Designing a nanobody against an archaeal Lrp/AsnC regulator

The target is an Lrp/AsnC family transcriptional regulator from a Candidatus Bathyarchaeota archaeon.

Target sequence: MLNNLFKLKSRKKSSVDEKPFISFILVKIEGELKETIRKLKEIPGIKNIYPVIGEYNLIIQLEVKDKDEVKKCISQIKSIDVIKGTLTLKVKPPAPEACIDVESEIIEAVGETGIVEPKYGGYEIKVLDESMFPWPLIFKLLLEYGFEIWVTQEKNKIVLSCKPTSE

Starting nanobody, numbered sequentially along the chain: QVQLQESGGGLVQAGGSLRLSCAASGRTSDIAQMAWFRQTPGKEREFVAAIWLRHDYLLYADSVKGRLTISRGNAKNTVSLQMNVLKPDDTAVYYCAAYLRYDEDRKFYWGQGTQVTVSS

Predicted complex (target, then binder):
């Protein structure tokens, strides 16, 4: 059974007068996955943790007040001794809207490693070859194009869903 | 619609180096990714390294990280695989592959392969 559907997108609206600072971190571990996830969940600011296969083992979504808190979270993440590498991906303001063939750009980046299907308002990407799937590139492109991202697992396959932000 | 030609394979002693090259011809302006795979008899083709040409994003299999390096070649539409500190386990046929944007088949196109043999 598919567990909880977690959104990688930050909340559309933060609390009344604050906008959360959102960052994605790709993490490589050499150790016990479940124990590491348990330790990571204790770190304030971590919103979601997604296990993946390939160059990196985890995708971590941070939702914090500002960039200083991102640095603190990264330091705490790196303090876990089985963590051997991190790559921080910052959410940018939406890319300029003009003349971008977003579908073609996504398809080009995904290549043979997955299937890109248009879905109402956005795209769904089924990951076929997790070992070659270019997680850093795909997340960077989707976030630069102003997409919300959801990661789900269907029948042991990872599916990325994305839609333009509602702003 | 794209043709790939590998070169640079051969026999090398363990600990040695080789540089493989792959030259593309045909619809080369449409190439989005180039990659190296390898295959030993009786086993499935194994991913080695890839480059996303427009983004200069590089990806390596864990088994070769730090020893093998994919890069653009000096000639246009060429990629190279620098292979250092070679081990007998690196013995395989090495294939170049290309993924084309705007290709309805959405598949890799393959070269014919070049043999790399690492003696102990």
């Amino acid at each position: 059974m598919l567990n909880n559907l977690f959104k990688l997108k930050s909340r559309k609206k933060s609390s009344v007068d604050e906008k959360p600072f959102i960052s994605f971190i790709l993490v490589k571990i050499e150790g016990e996955l479940k124990e590491t996830i348990r330790k990571l969940k204790e770190i304030p600011g971590i919103k979601n943790i997604y296990p993946v296969i390939g160059e990196y083992n985890l995708i971590i979504q941070l939702e914090v007040k500002d960039k200083d808190e991102v640095k603190k979270c990264i330091s705490q993440i790196k303090s876990i001794d089985v963590i051997k590498g991190t790559l921080t991906l910052k959410v940018k303001p939406p890319a300029p809207e003009a003349c971008i063939d977003v579908e073609s750009e996504i398809i080009e980046a995904v290549g043979e490693t997955g299937i890109v299907e248009p879905k109402y308002g956005g795209y769904e990407i089924k990951v076929l070859d997790e070992s070659m799937f270019p997680w850093p590139l795909i997340f960077k492109l989707l976030l630069e194009y102003g997409f919300e991202i959801w990661v789900t697992q269907e029948k042991n396959k990872i599916v990325l869903s994305c839609k333009p932000t509602s702003e | 619609q794209v043709q790939l030609q590998e070169s640079g394979g051969g026999l090398v002693q363990a600990g040695g180096s080789l540089r493989l090259s792959c030259a593309a011809s045909g619809r080369t302006s449409d190439i989005a990714q180039m990659a190296w795979f390898r295959q030993t008899p009786g086993k499935e083709r194994e991913f080695v390294a890839a480059i996303w040409l427009r983004h200069d994003y590089l990806l390596y299999a864990d088994s070769v990280k730090g020893r093998l390096t994919i890069s653009r070649g000096n000639a246009k539409n060429t990629v190279s695989l620098q292979m250092n500190v070679l081990k007998p386990d690196d013995t395989a046929v090495y294939y170049c592959a290309a993924y084309l944007r705007y290709d309805e088949d959405r598949k890799f196109y393959w070269g014919q392969g070049t043999q790399v043999t690492v003696s102990s």

None of these binders has been made or tested; every structure and binding effect is a computed prediction.

The first design swaps the nanobody's Ala35 to Tyr. This CDR1 alanine has no steady contact with the target. The swap likely favors complex formation by a wide margin, and the design becomes the current lead. The tyrosine rests against the target's Met132, probably filling space that alanine leaves empty, and aromatic rings are good partners for methionine. In CDR3, a backbone hydrogen bond to the target's Glu112 passes from Phe108 to Lys107, and Phe108 leaves Met132.

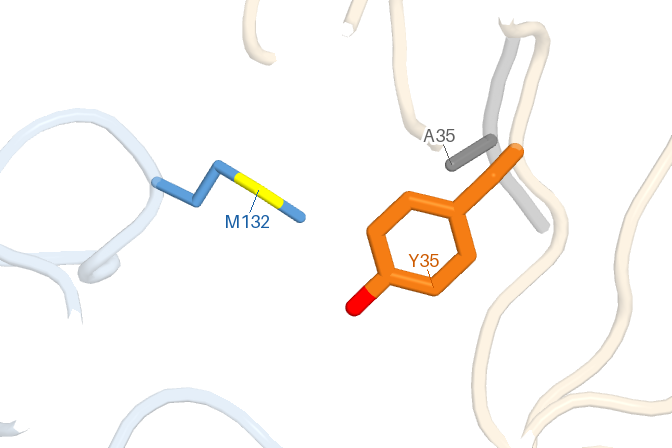
Ala35 to Tyr beside the target's Met132, with the old side chain in gray, the new one in orange and target residues in blue. Only one of the repeated predictions is pictured each time, with dashes for its possible hydrogen bonds; the text follows the consensus of the predictions, so the two can differ.

Next is Tyr99 to Arg in CDR3, where the tyrosine lies against the target's Gly111 and Glu112. This variant is predicted to perform worse than the current lead. Arginine forms a salt bridge with Glu112 but gives up Gly111, and the hydrogen bonds from the binder's Tyr57 and Lys107 disappear. The new charge pair apparently cannot make up for a flat ring lying along the target's loop.

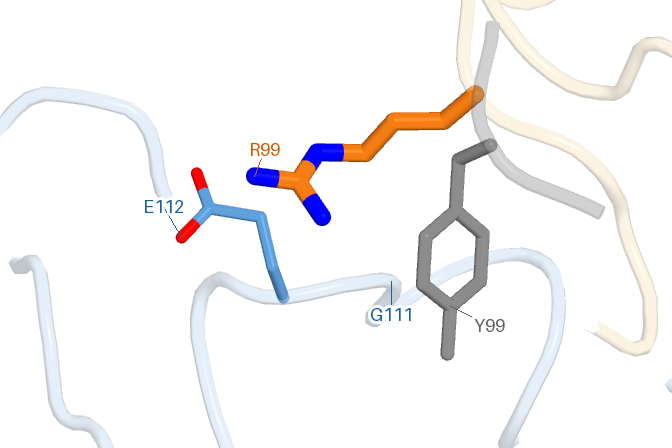
Tyr99 to Arg, with the target's Gly111 and Glu112.

In CDR2, Trp52 touches the target's Ala109, Pro134 and Leu137 and hydrogen bonds to the backbone of Ala109. Swapping Trp52 to Phe sharply decreases the predicted affinity. Phenylalanine reaches the same residues, but it has no ring NH to donate a hydrogen bond. That missing bond, perhaps along with the smaller ring, is the likely cost.

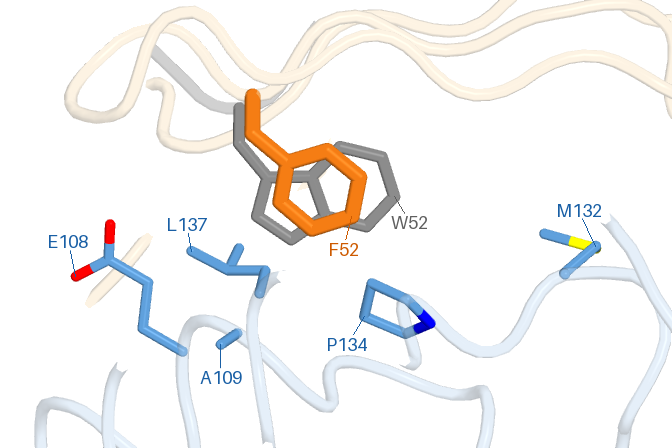
Trp52 to Phe, with the target's Ala109, Pro134 and Leu137.

The following design changes the binder's Tyr35 to Met, replacing the ring that sits on the target's Met132. After the swap, modelled binding is greatly reduced. The new methionine only grazes Met132, suggesting that a flexible hydrophobic chain does not hold this contact well.

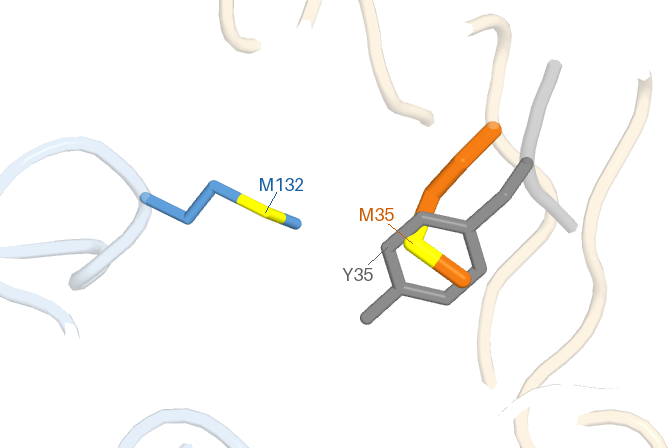
Tyr35 to Met, with the target's Met132.

At the same Met132 contact, another design swaps Tyr35 to Pro. This likely leaves complex formation about unchanged, and the lead keeps its tyrosine. Proline still touches Met132, while CDR3 rearranges: Tyr99 trades the target's Glu112 for Glu108, Arg101 gains a salt bridge to Glu105, Tyr102 meets Ser104, and Lys107 loses its hydrogen bond. These shifts may compensate for the smaller side chain, so bulk at position 35 is not the whole story.

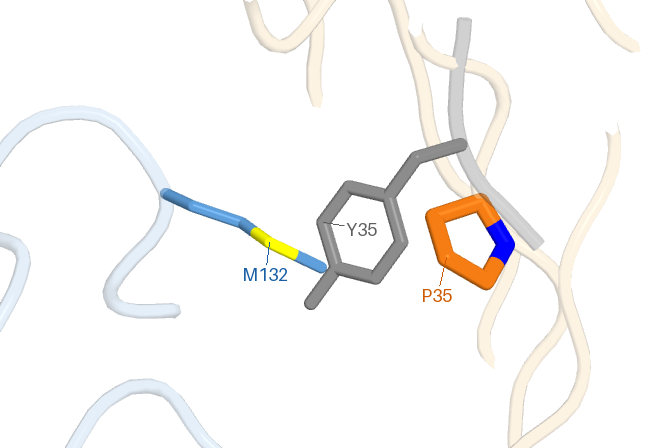
Tyr35 to Pro, with the target's Met132.

Back in CDR3, Tyr99 to Lys replaces the ring lying on the target's Gly111 and Glu112. The variant is expected to perform worse than the current lead. Lysine touches Glu112 without forming a salt bridge, and both the Gly111 contact and the hydrogen bond from the binder's Lys107 are lost. As with arginine, a long positive side chain seems a poor substitute for the ring.

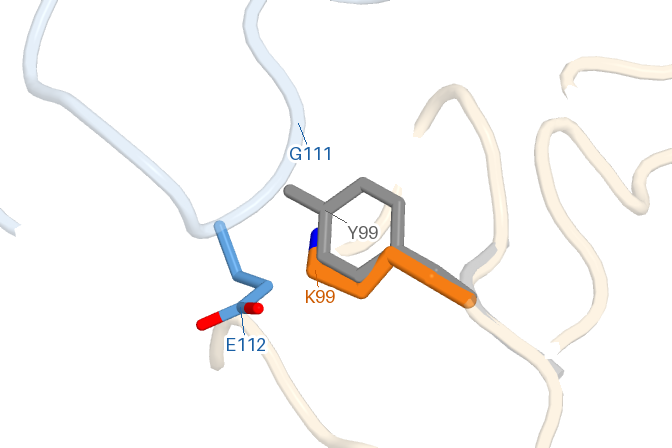
Tyr99 to Lys, with the target's Gly111 and Glu112.

Further along CDR3 comes Tyr102 to Thr, at a residue with no lasting target contact in the current lead. The change makes little difference to predicted affinity and is not carried forward. Threonine makes no steady contact either, so this position probably contributes little to the interface.

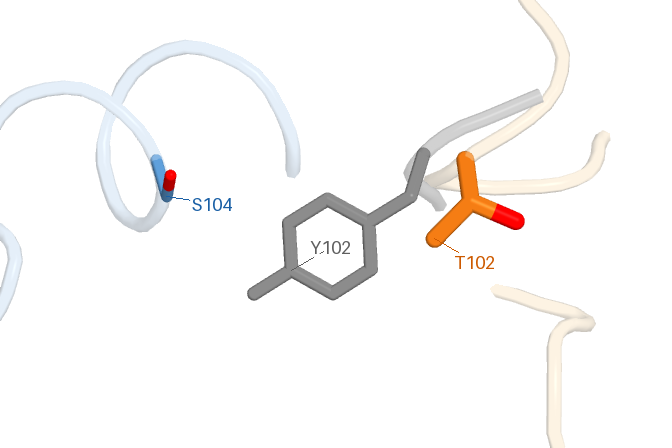
Tyr102 to Thr, with the target's Ser104.

The next swap is His55 to Ile in CDR2, where the histidine touches the target's Leu137. Predicted binding falls steeply. The variant cannot be placed reliably on the target, so there are no new contacts to interpret. Isoleucine might seem a natural partner for leucine, but its branched shape may fit badly where a flat ring sat.

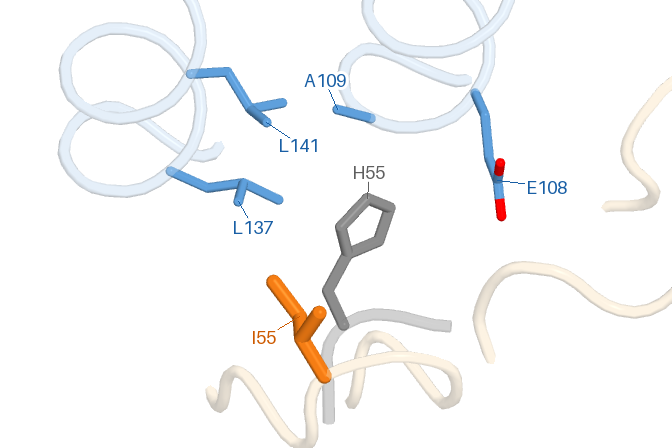
His55 to Ile, with the target's Glu108, Ala109, Leu137 and Leu141.

His55 to Arg puts a positive charge in place of that same Leu137 contact. The swap likely disfavors complex formation, and strongly. Again the binding geometry is uncertain, so any explanation is tentative. The target has glutamates nearby, but a long charged side chain may be unwelcome beside its leucines.

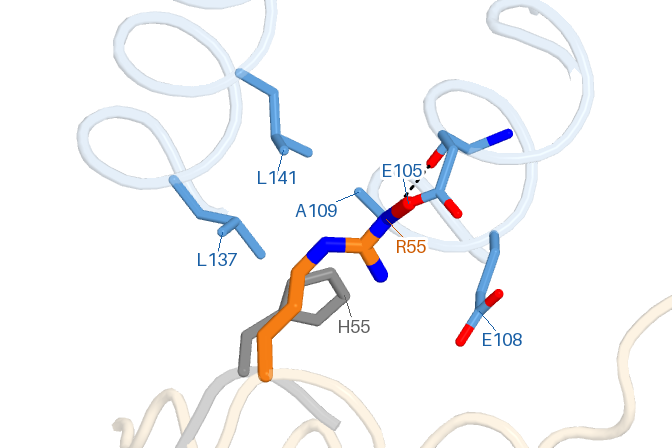
His55 to Arg, with the target's Glu105, Glu108, Leu137 and Leu141.

In CDR1, Gln33 hydrogen bonds to the backbone of the target's Glu108. The Gln33 to Asn variant is predicted to perform far worse than the current lead. Asparagine keeps the amide but is one carbon shorter, and it scarcely reaches Glu108. The binder's Trp52 also loses its nonpolar contact with the target's Ala109. Reach seems to matter as much as the chemical group here.

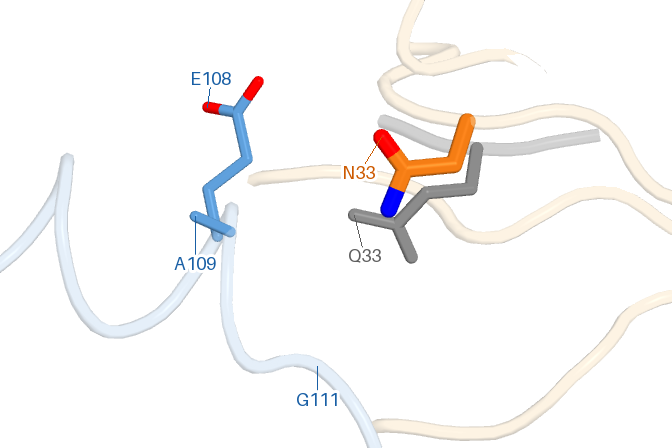
Gln33 to Asn, with the target's Glu108, Ala109 and Gly111.

Tyr57 in CDR2 covers the target's Pro134, Pro136 and Leu137 and hydrogen bonds to its Glu55. Changing Tyr57 to Asn greatly decreases the computed affinity. No dependable arrangement of the complex emerges. A small polar side chain presumably cannot replace the broad face that tyrosine offers to these proline rings.

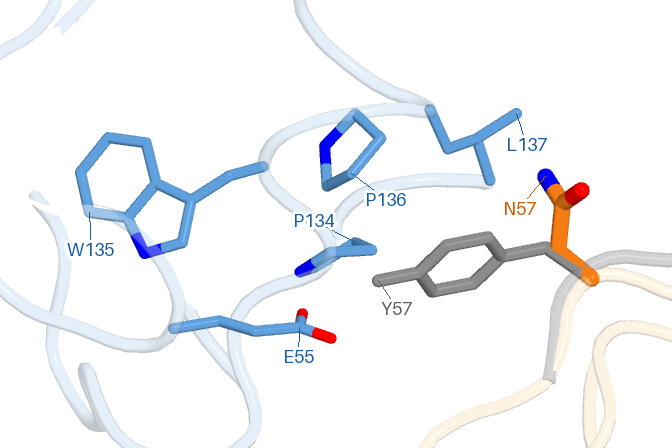
Tyr57 to Asn, laid onto the earlier design's pose, with the target's Glu55, Pro134, Pro136 and Leu137.

Returning to the CDR1 residue on the target's Met132, the next design swaps Tyr35 to Ile. Modelled binding is reduced. Isoleucine keeps the Met132 contact, so the contacts alone do not explain the drop. Since proline holds up where isoleucine and methionine do not, exact shape probably matters more than hydrophobicity.

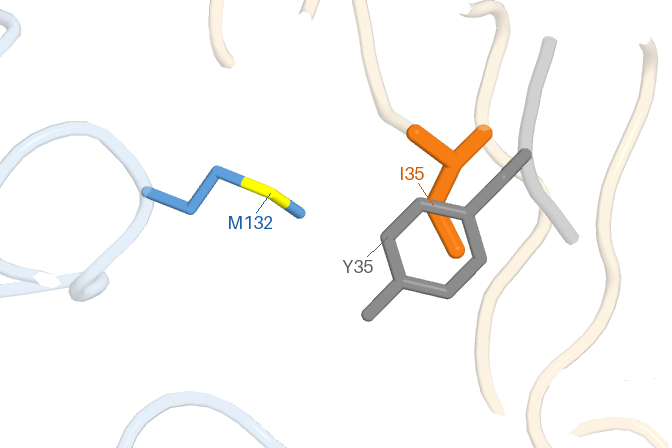
Tyr35 to Ile, with the target's Met132.

Arg54 to Glu reverses the charge of a CDR2 residue that forms salt bridges with the target's Glu105 and Glu108. This likely works heavily against complex formation. The variant finds no trustworthy position on the target. The simplest inference is that the swap removes the salt bridges and pushes a negative charge toward an already acidic helix.

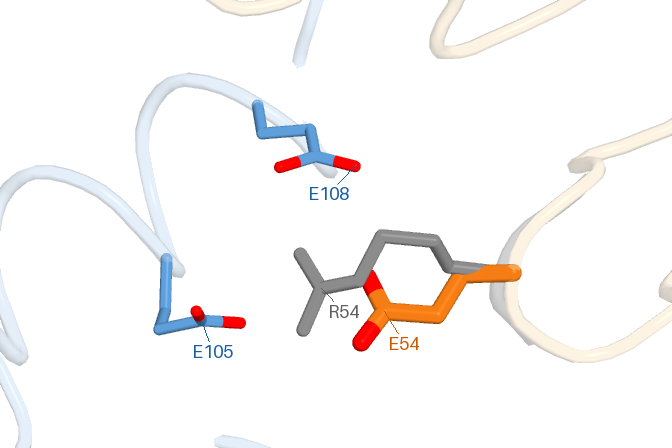
Arg54 to Glu, laid onto the earlier design's pose, with the target's Glu105 and Glu108.

Next the binder's His55, the contact with the target's Leu137, goes to Phe. This variant is predicted to outperform the current lead and takes its place, carrying Tyr35 with it. Phenylalanine keeps Leu137 and adds Glu105, Ala109 and Leu141. The binder's Arg54 also settles against Glu105, though Lys107 loses its hydrogen bond. Taken with the isoleucine and arginine designs, this suggests a site that suits a flat ring, preferably a nonpolar one.

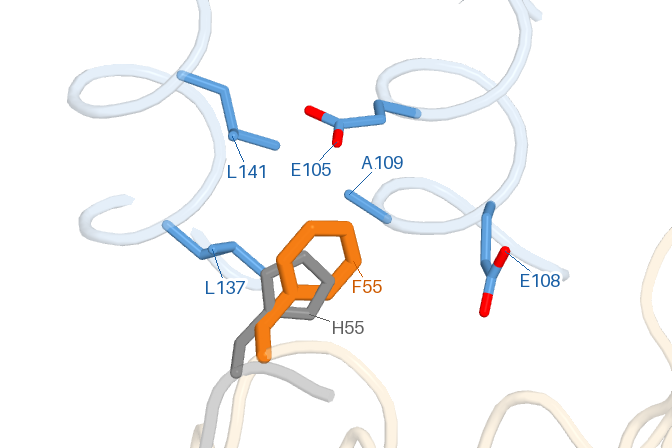
His55 to Phe, with the target's Glu105, Ala109, Leu137 and Leu141.

In this lead, the binder's Tyr57 still lies across the target's Pro134, Pro136 and Leu137, though without the hydrogen bond to Glu55. Swapping Tyr57 to Trp markedly lowers the predicted affinity. Tryptophan loses Pro134, and the framework's Asp62 loses its salt bridge with the target's Lys28. The larger ring may nudge the nanobody out of position. With asparagine also faring poorly, tyrosine looks well sized for this spot.

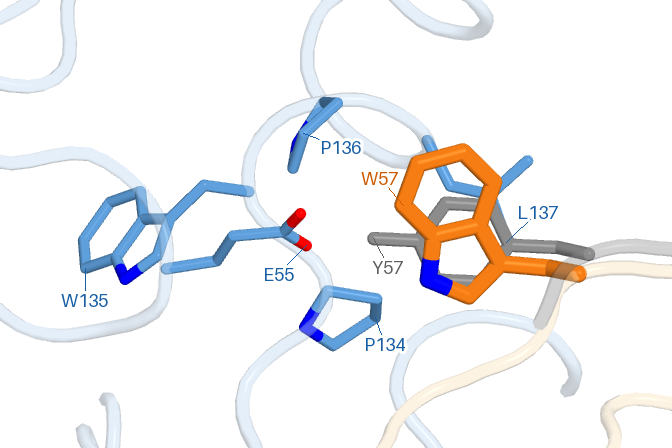
Tyr57 to Trp, with the target's Pro134, Pro136 and Leu137.

Nearby in CDR2, Leu59 to Phe alters a residue touching the target's Glu55 and Met132. After this swap, binding is expected to be much weaker. Phenylalanine keeps those partners and adds Ser131, while the binder's Phe55 picks up the target's Glu108. The added contacts do not explain the result, though the rigid ring may crowd a space that leucine fits.

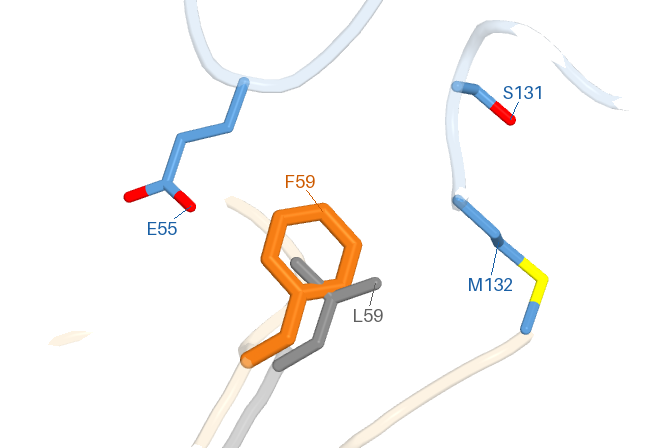
Leu59 to Phe, with the target's Glu55, Ser131 and Met132.

Ala32 to Leu enlarges a CDR1 residue that sits against the target's Glu108. The swap likely disfavors complex formation. Leucine still touches Glu108, but the binder's Arg101 no longer lies snugly against that glutamate. The extra bulk probably gets in the arginine's way.

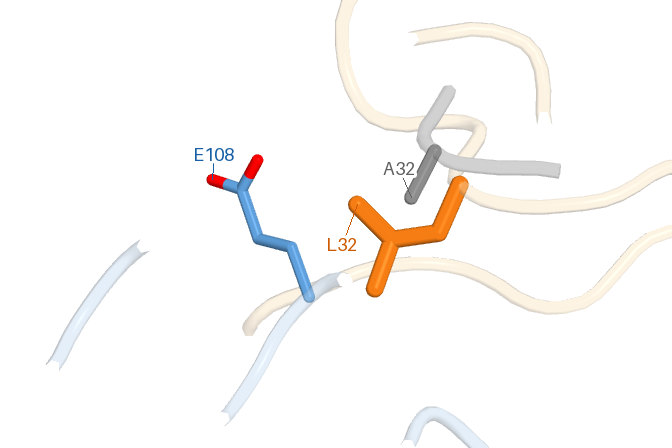
Ala32 to Leu, with the target's Glu108.

In CDR3, the binder's Phe108 touches the target's Glu112, and the next design swaps Phe108 to Arg. The variant is predicted to perform better than the current lead and replaces it. Arginine keeps the contact and adds a salt bridge to Glu112. The binder's Tyr35 gains a hydrogen bond to that same glutamate, and Phe55 reaches the target's Glu108. A positive charge probably pays off here, unlike at position 99, because the ring it replaces has already left Met132 and has only an acidic partner.

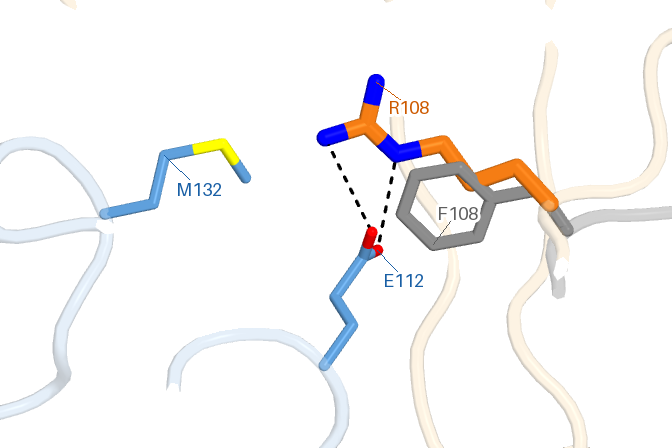
Phe108 to Arg, with the target's Glu112 and Met132.

That design is the best overall. It combines Ala35 to Tyr, His55 to Phe and Phe108 to Arg, has a confidently modelled interface, and is predicted to bind far better than the starting nanobody.

Final sequence: QVQLQESGGGLVQAGGSLRLSCAASGRTSDIAQMYWFRQTPGKEREFVAAIWLRFDYLLYADSVKGRLTISRGNAKNTVSLQMNVLKPDDTAVYYCAAYLRYDEDRKRYWGQGTQVTVSS

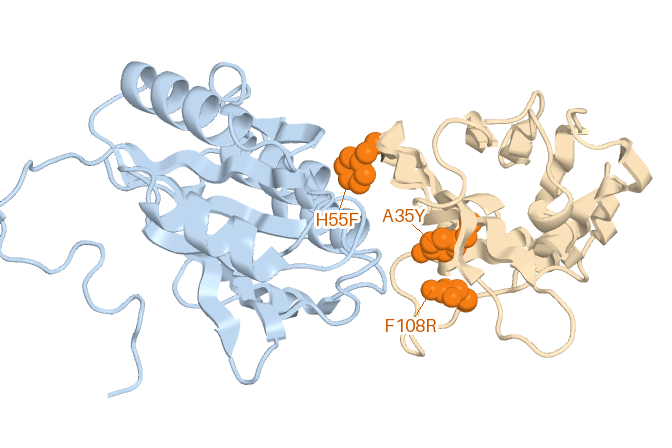
The whole final complex, with the target in pale blue, the binder in pale orange and the side chains that differ from the start as orange spheres.

For this target, the predictions favor well-fitted rings on the nonpolar surface. In the binder, that means Trp52 with its hydrogen bond to the Ala109 backbone, Phe55 against Leu137 and Leu141, and Tyr57 across Pro134 and Pro136. The target's Met132 is covered by the binder's Tyr35, Phe47 and Leu59, with proline a comparable option at 35.

Along the target's acidic stretch, the predictions favor arginine at binder position 54 for Glu105 and Glu108, and at binder position 108 for Glu112. Gln33 supplies the reach for a backbone hydrogen bond, and Tyr99 is best left lying on the target's Gly111 and Glu112. The binder's Arg101 and Arg106 and the framework salt bridges from Asp62 and Lys65 also contribute contacts, though no swap probes them directly.

The predictions argue against extra bulk at binder positions 32, 57 and 59, smaller side chains at 33, 52 and 57, methionine or isoleucine at 35, and a negative charge at 54. They also discourage isoleucine at 55 and a positive charge at 55 or 99, even with target glutamates close by.